# Mutating a nanobody against a TetR family regulator

The target was a TetR family transcriptional regulator from Mycobacteriales.

Target sequence: MSTARRTRKSAEQRRDELLRCAVRVSVTDGLAAITLRRVATDLGVTPGLVSHYFSTAEQLVAGTFTSAAESDLERLLDRAESARPGAATVALIDAVLDDEARQGSALWLDAWSLGRWNAPLRAELTRLDAEWKRRVAELVAADAQAGTVRITDDAVSTATRLMTMLDGLSVQVVTRAASQADVRSIAHSYAQLELGL

Starting nanobody, numbered sequentially rather than by an antibody scheme: QVQLVESGGGLVQVGGSLRLSCVVSGSVFSGNLMGWYRQAPGKRREMVADINLFEFTSYAGSVKGRFTISRDNAKKTSYLQMNNVKPEDTGVYYCRLKSKSGYWGQGTQVTVSS

Structure prediction before any mutation:
């Protein structure tokens, strides 16, 4: 960097401002609405400032998704890991379907749609799905070891089926095809069958 | 090394208000989940509230509507505004920072007097 280079703290603050703005755009208008120009306009800065941190709209969209999704996944896992020993998997299911998780569900819905065309976003979706599956499988395995759930094959396969069920139910809540109460009932019925409850 | 320092605890009357602060120091990157947990004597530590980088919040049912979590990313600080406090809010309040690693503060005592 030149002698006029920004300090690490200042660059971090600006990057955070850009991401917060992009998340607000996503919440208001969907993930697809994020552009370098929109973020620049909303913050009152030049598009060049935005492009310094994110070269393309596709990269800004992918970065926005990744940052928000990682934070939401950690929140969900923290809820599950804080549950009673042996109750982590059920606690995760409840946390995913909680009203407070709705923003995250909407974010993932947008990302699945855009990931068909946005290669940087698709790469992040693939990476986060693998990480999420691994972490959920760890919860399932721990509960099975504790004797509070009974699985028919392996923890990874079980986790994959649970994640798929929750994804589908979350879409129904976000699109208002089903109420929160209805999807919780479905999820608990499914979990009873899947986990031998 | 990451350090979390809570402040703002103390004695508060039932129905009163108190504001807790947690300052994070060290080489911790933004984008983390910041939160507050509490523990009454002889009880498990329980989640109270958390907030992500984007200021999306989550609350325990027992405090929803009474407590508000916020953060100032420039100061690496989270705040817990406790309003309309009840005797069951008494306990040690711990700041938590979670990213790939989890960190805890040493705790600050809140005592609600009837």
């Amino acid at each position: 960097m030149s002698t006029a280079r920004r300090t690490r703290k200042s660059a971090e603050q600006r990057r955070d401002e850009l991401l917060r703005c992009a998340v607000r755009v996503s919440v208001t208008d969907g993930l697809a609405a994020i552009t370098l120009r929109r973020v620049a306009t909303d913050l009152g800065v030049t598009p060049g400032l935005v492009s310094h941190y994110f070269s393309t709209a596709e990269q800004l969209v992918a970065g926005t998704f990744t940052s928000a999704a990682e934070s939401d996944l950690e929140r969900l896992l923290d809820r599950a890991e804080s549950a009673r020993p042996g109750a982590a998997t059920v606690a995760l299911i409840d946390a995913v379907l909680d009203d407070e998780a709705r923003q995250g569900s909407a974010l993932w819905l947008d990302a699945w749609s855009l990931g068909r065309w946005n290669a940087p976003l698709r790469a992040e979706l693939t990476r986060l799905d693998a990480e999420w599956k691994r972490r959920v499988a760890e919860l399932v395995a721990a509960d099975a070891q504790a004797g509070t759930v009974r699985i028919t094959d392996d923890a990874v396969s079980t986790a994959t089926r649970l994640m798929t069920m929750l994804d589908g139910l979350s879409v129904q809540v976000v699109t208002r095809a089903a109420s929160q109460a209805d999807v919780r009932s479905i999820a608990h019925s499914y979990a009873q069958l899947e986990l031998g409850l | 090394q990451v350090q979390l320092v809570e402040s703002g605890g103390g004695l508060v009357q039932v129905g009163g208000s108190l504001r807790l602060s947690c300052v994070v120091s060290g080489s911790v990157f933004s984008g983390n989940l910041m939160g507050w947990y509490r523990q009454a004597p002889g009880k498990r530590r329980e989640m109270v509230a958390d907030i992500n980088l984007f200021e999306f919040t989550s609350y325990a049912g027992s405090v929803k509507g009474r407590f508000t979590i916020s953060r100032d990313n420039a100061k690496k600080t989270s705040y817990l505004q406790m309003n309309n406090v009840k005797p069951e809010d008494t306990g040690v309040y711990y700041c938590r920072l979670k990213s790939k690693s989890g960190y805890w503060g040493q705790g600050t005592q809140v005592t609600v007097s009837s």

All structures and binding changes here were predicted by computer, and none was measured in the lab.

## 1. Asp50→Glu

Swapped into the starting sequence, Asp50→Glu impaired predicted binding and was dropped. Asp50, in the binder's CDR2, formed salt bridges with target Arg75 and Arg79 while sitting near target Asp78. The mutant could not be placed confidently on the target. Glutamate keeps the charge, so its extra length probably misaligned the carboxylate or brought it closer to the like-charged Asp78.

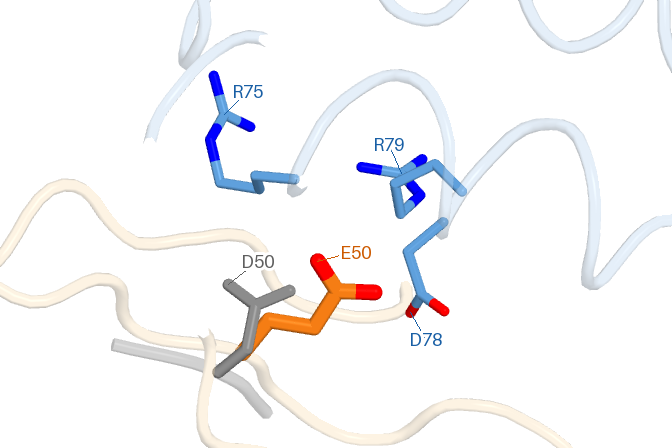
Asp50→Glu, with the old side chain in gray, the new one in orange, and target Arg75, Asp78 and Arg79 in blue. These views use one predicted model apiece and draw its polar contacts as dashes; the text follows the consensus of the predictions, so the two can differ.

## 2. Phe54→Pro

With Phe54→Pro included, the binder was predicted to fall far short of the parent sequence, meaning the best design so far. The CDR2 phenylalanine rested against target Arg20, Val23, Ser67 and Ala68, and no reliable binding pose emerged without it. Proline both removes the aromatic surface and restricts the backbone, and either could have caused the loss.

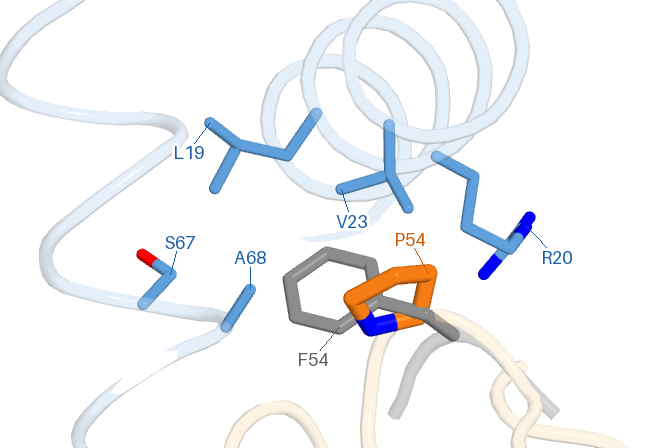
Phe54→Pro laid onto the earlier design's pose, with target Leu19, Arg20, Val23, Ser67 and Ala68.

## 3. Ser58→Leu

In the Ser58→Leu mutant, the modelled interaction was disfavored. Ser58 in CDR2 hydrogen-bonded to target Arg79 and Glu100, whereas the mutant's placement was uncertain. Leucine's side chain cannot make those bonds, and its nonpolar bulk likely suited this charged spot poorly.

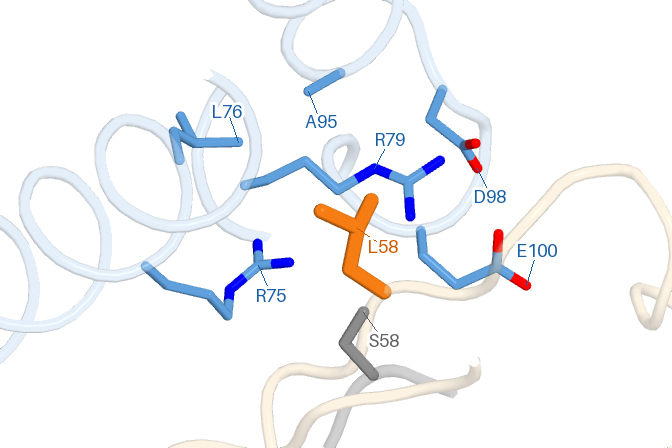
Ser58→Leu amid target residues including Arg75, Arg79 and Glu100.

## 4. Lys98→Arg

Applied to the parent sequence, Lys98→Arg favored predicted binding and was carried forward. The CDR3 lysine formed salt bridges with target Glu74 and Glu81. Arginine kept them and added a salt bridge to Asp78, a hydrogen bond to the Glu74 backbone, and packing against Leu77 and Asp78. Its broad guanidinium group seemed to span this acidic helix face better, although the target's positive Arg135 remained nearby.

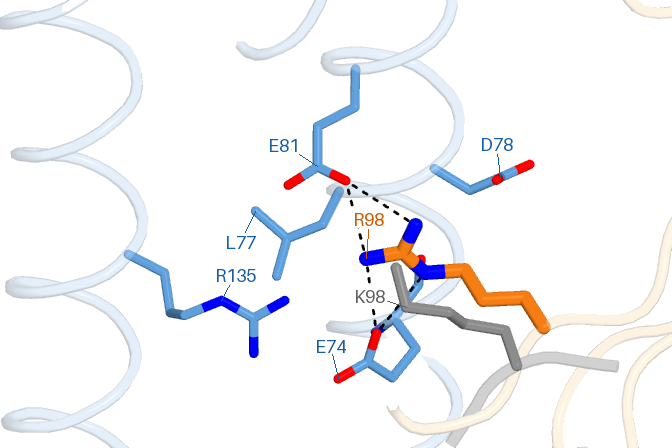
Lys98→Arg with target Glu74, Leu77, Asp78, Glu81 and Arg135.

## 5. Arg98→Phe

Introduced into the new parent sequence, Arg98→Phe severely impaired computed binding. Arginine had engaged target Glu74, Asp78 and Glu81, while phenylalanine gave no trustworthy pose. A ring can offer packing, but that apparently could not replace a positive charge among these carboxylates.

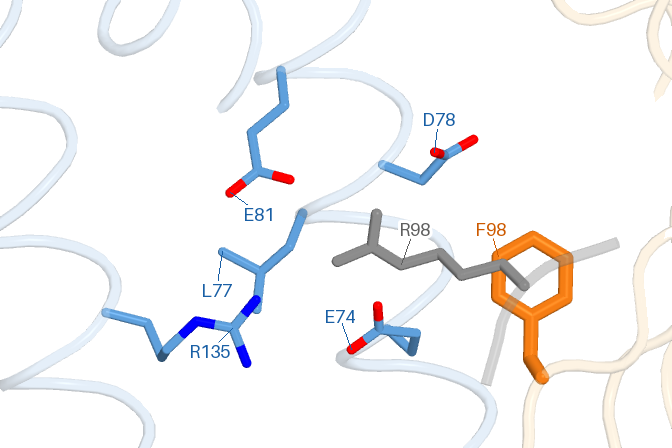
Arg98→Phe with target Glu74, Leu77, Asp78, Glu81 and Arg135.

## 6. Thr57→Trp

A binder carrying Thr57→Trp was expected to underperform the parent sequence. Thr57 in CDR2 only grazed target Arg75 and Glu100, and tryptophan grazed just Glu100. Elsewhere, binder Asp50 lost its salt bridge to target Arg79, suggesting that the large ring disturbed a neighboring interaction and gave little in return.

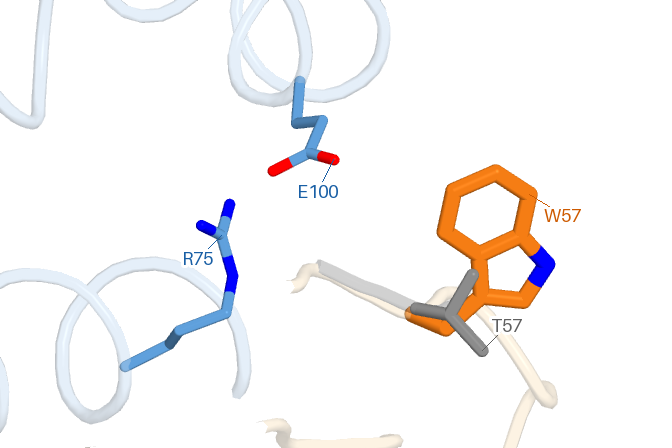
Thr57→Trp beside target Arg75 and Glu100.

## 7. Arg98→His

With Arg98→His, the predicted interaction was strongly disfavored, and no dependable complex emerged. Histidine is shorter than arginine and mostly uncharged at neutral pH. It probably lacked both the reach and the charge to preserve the salt bridges with target Glu74, Asp78 and Glu81.

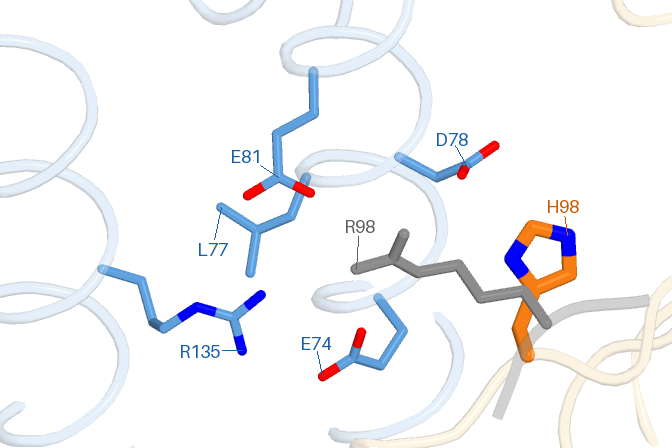
Arg98→His with target Glu74, Leu77, Asp78, Glu81 and Arg135.

## 8. Arg96→Tyr

Made in the parent sequence, Arg96→Tyr heavily disfavored modelled binding. Arg96 in CDR3 formed a salt bridge with target Asp78, and the mutant's binding mode was unresolved. Neutral tyrosine cannot pair charges, which may have mattered especially because the binder's own acidic Asp50 also lay near Asp78.

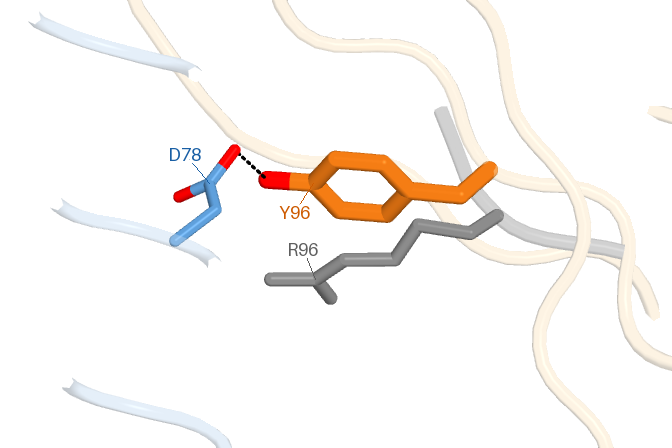
Arg96→Tyr beside target Asp78.

## 9. Leu53→Trp

Swapping in Leu53→Trp left predicted binding about the same, so leucine stayed. This CDR2 residue made only glancing contact with target Arg20 and Ser71. Tryptophan packed against and hydrogen-bonded to target Asp16, and a backbone hydrogen bond to Arg20 appeared. The contacts did not explain why these additions brought no gain.

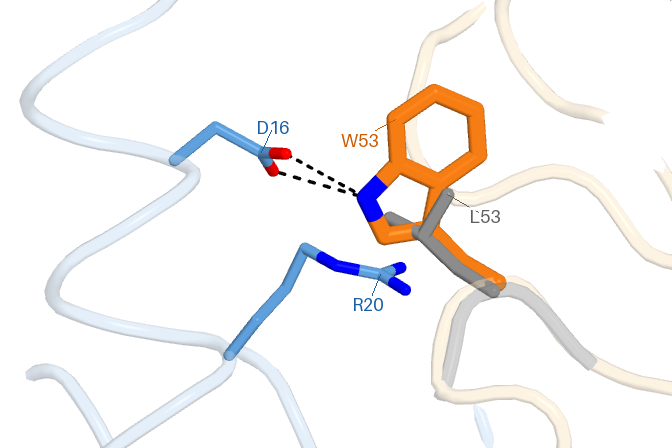
Leu53→Trp with target Asp16 and Arg20.

## 10. Leu53→Val

With Leu53→Val in place, the binder was predicted to track the parent sequence closely, and the mutation was not kept. Valine still brushed target Arg20 but no longer reached Ser71. Leucine had made so little contact that there was presumably little to lose by shortening it.

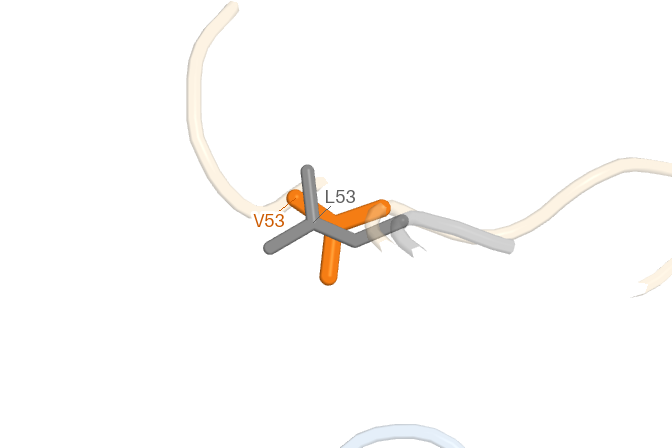
Leu53→Val, with no target residue close enough to be drawn.

## 11. Lys100→Gly

In the Lys100→Gly mutant, the computed interaction was favored, and Gly100 joined Arg98 in the parent sequence. The CDR3 lysine had no consistent target contact, and glycine only skimmed target Glu74 and Arg135. However, binder Asn32 and Arg98 both gained packing against Glu74. Glycine may have let the loop settle closer, or removing a positive charge near Arg135 may have eased repulsion.

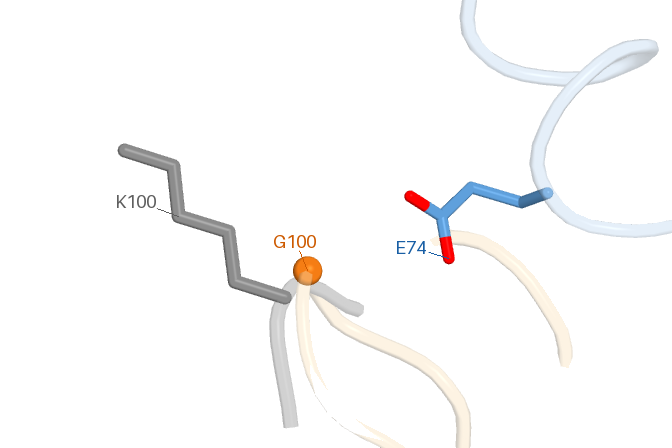
Lys100→Gly beside target Glu74.

## 12. Asn32→Leu

Applied to this updated parent sequence, Asn32→Leu was neutral for predicted binding and was not adopted. Like asparagine, leucine at this CDR1 position lay against target Glu74, and it added a backbone hydrogen bond to Ser71. Binder Arg44 gained a hydrogen bond to the backbone of target Ala83, while binder Asn52 lost its bond to Ser71. The gains and the loss plausibly offset each other.

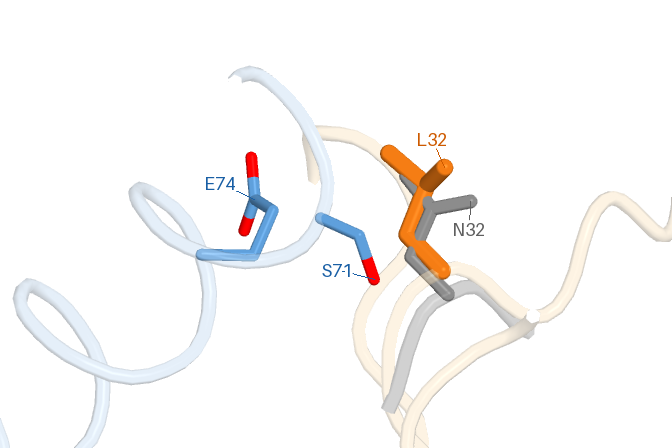
Asn32→Leu with target Ser71 and Glu74.

## 13. Arg98→Met

Placed in the parent sequence, Arg98→Met sharply weakened predicted binding. Arginine at this stage formed salt bridges with target Glu74 and Glu81, bonded to the Glu74 backbone, and lay along Glu74, Leu77 and Asp78. The mutant could not be positioned reliably. Methionine is long and flexible but neutral, which again pointed to the charged tip as the important feature.

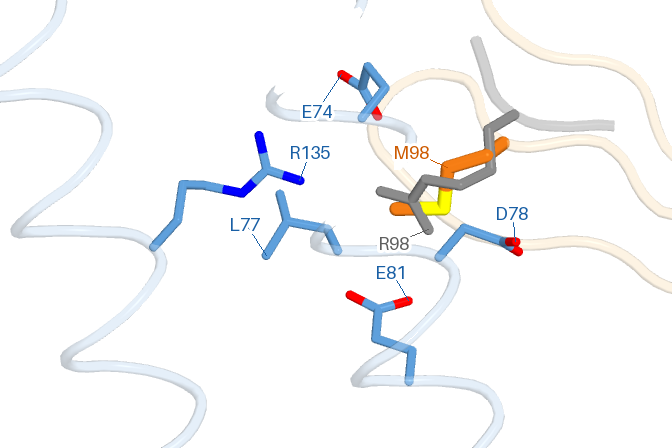
Arg98→Met with target Glu74, Leu77, Asp78, Glu81 and Arg135.

## 14. Leu53→Gln

With Leu53→Gln included, the binder was expected to trail the parent sequence. Glutamine turned leucine's light touch on target Ser71 into a hydrogen bond, and binder Lys64 gained a salt bridge to target Glu100. Meanwhile, binder Asn32 lost its packing against target Glu74, and binder Ser58 lost its hydrogen bond to Glu100. Those losses may have outweighed the new polar contacts.

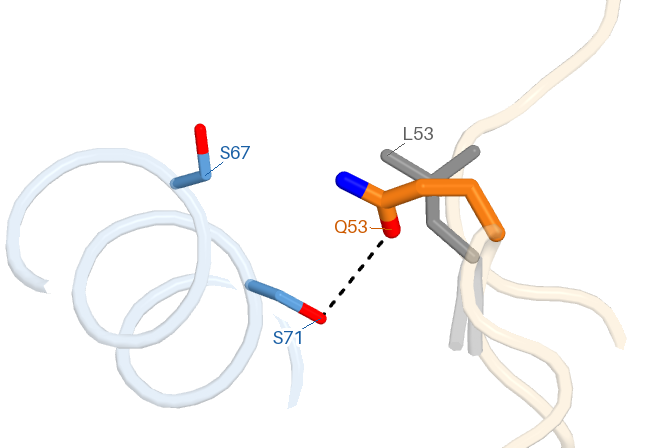
Leu53→Gln with target Ser67 and Ser71.

## 15. Ile51→Leu

Under Ile51→Leu, the modelled interaction was strongly disfavored. Ile51 in CDR2 had only marginal contact with target Arg75, yet the mutant yielded no convincing pose. The contacts did not account for this, though the altered branching might have shifted the strand carrying binder Asp50.

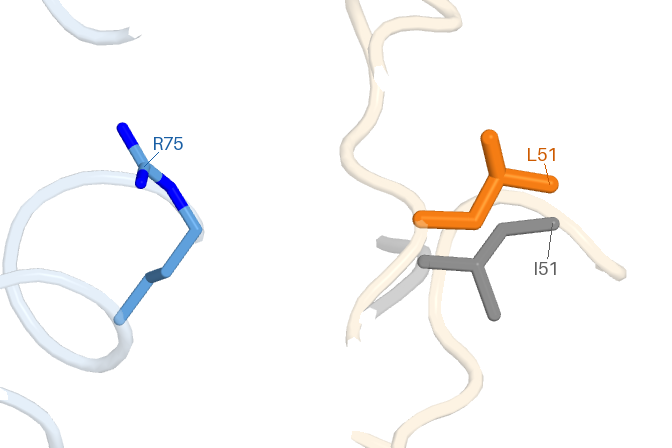
Ile51→Leu beside target Arg75.

## 16. Leu33→Gln

Applied to the parent sequence, Leu33→Gln greatly reduced predicted binding. Leu33 in CDR1 nestled against target Arg75 and Asp78, while glutamine left the complex poorly defined. Even charged residues have nonpolar stretches, and leucine probably fitted against these better than a polar amide could.

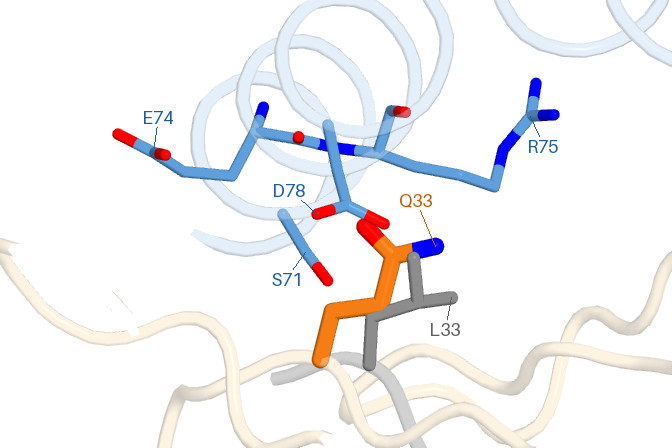
Leu33→Gln with target Ser71, Glu74, Arg75 and Asp78.

## 17. Ser58→Asn

Swapped into the parent sequence, Ser58→Asn badly impaired computed binding. Serine's hydrogen bonds to target Arg79 and Glu100 disappeared, and asparagine merely leaned against Glu100. Since leucine had also fared poorly, the position seemed to need serine's small size and hydroxyl geometry, with polarity alone insufficient.

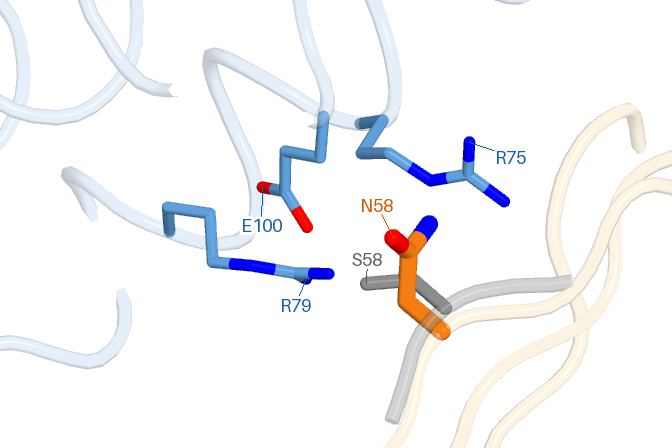
Ser58→Asn with target Arg75, Arg79 and Glu100.

## The final design and what the target favored

The best design combined Lys98→Arg and Lys100→Gly. It was predicted to bind far better than the starting nanobody, with a confidently modelled interface.

Final sequence: QVQLVESGGGLVQVGGSLRLSCVVSGSVFSGNLMGWYRQAPGKRREMVADINLFEFTSYAGSVKGRFTISRDNAKKTSYLQMNNVKPEDTGVYYCRLRSGSGYWGQGTQVTVSS

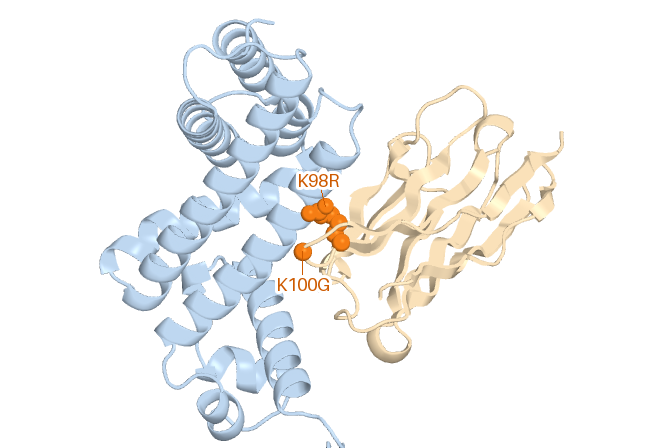
The final complex, with the target in pale blue, the binder in pale orange, and side chains that differ from the start as orange spheres.

The predictions favored positive CDR3 side chains facing the target's acidic Glu74, Asp78 and Glu81, with arginine the best residue tried at binder positions 96 and 98. Nearby, glycine was preferred to a lysine with no steady partner at position 100. Target Arg75 and Arg79 were best met by the short, acidic binder Asp50, with the small hydroxyl of binder Ser58 linking target Arg79 and Glu100. Nonpolar packing came from binder Leu33 and the aromatic Phe54. Binder Tyr37, Met47 and Phe56 also contacted the target but were never varied.

The changes to avoid, by these predictions, were neutral replacements for either arginine, a longer acid at 50, larger residues at 58, proline at 54, tryptophan at 57, leucine at 51, and glutamine at 33 or 53. Binder positions 32 and 53 tolerated the hydrophobic replacements tried, but extra contacts there did not improve predicted binding.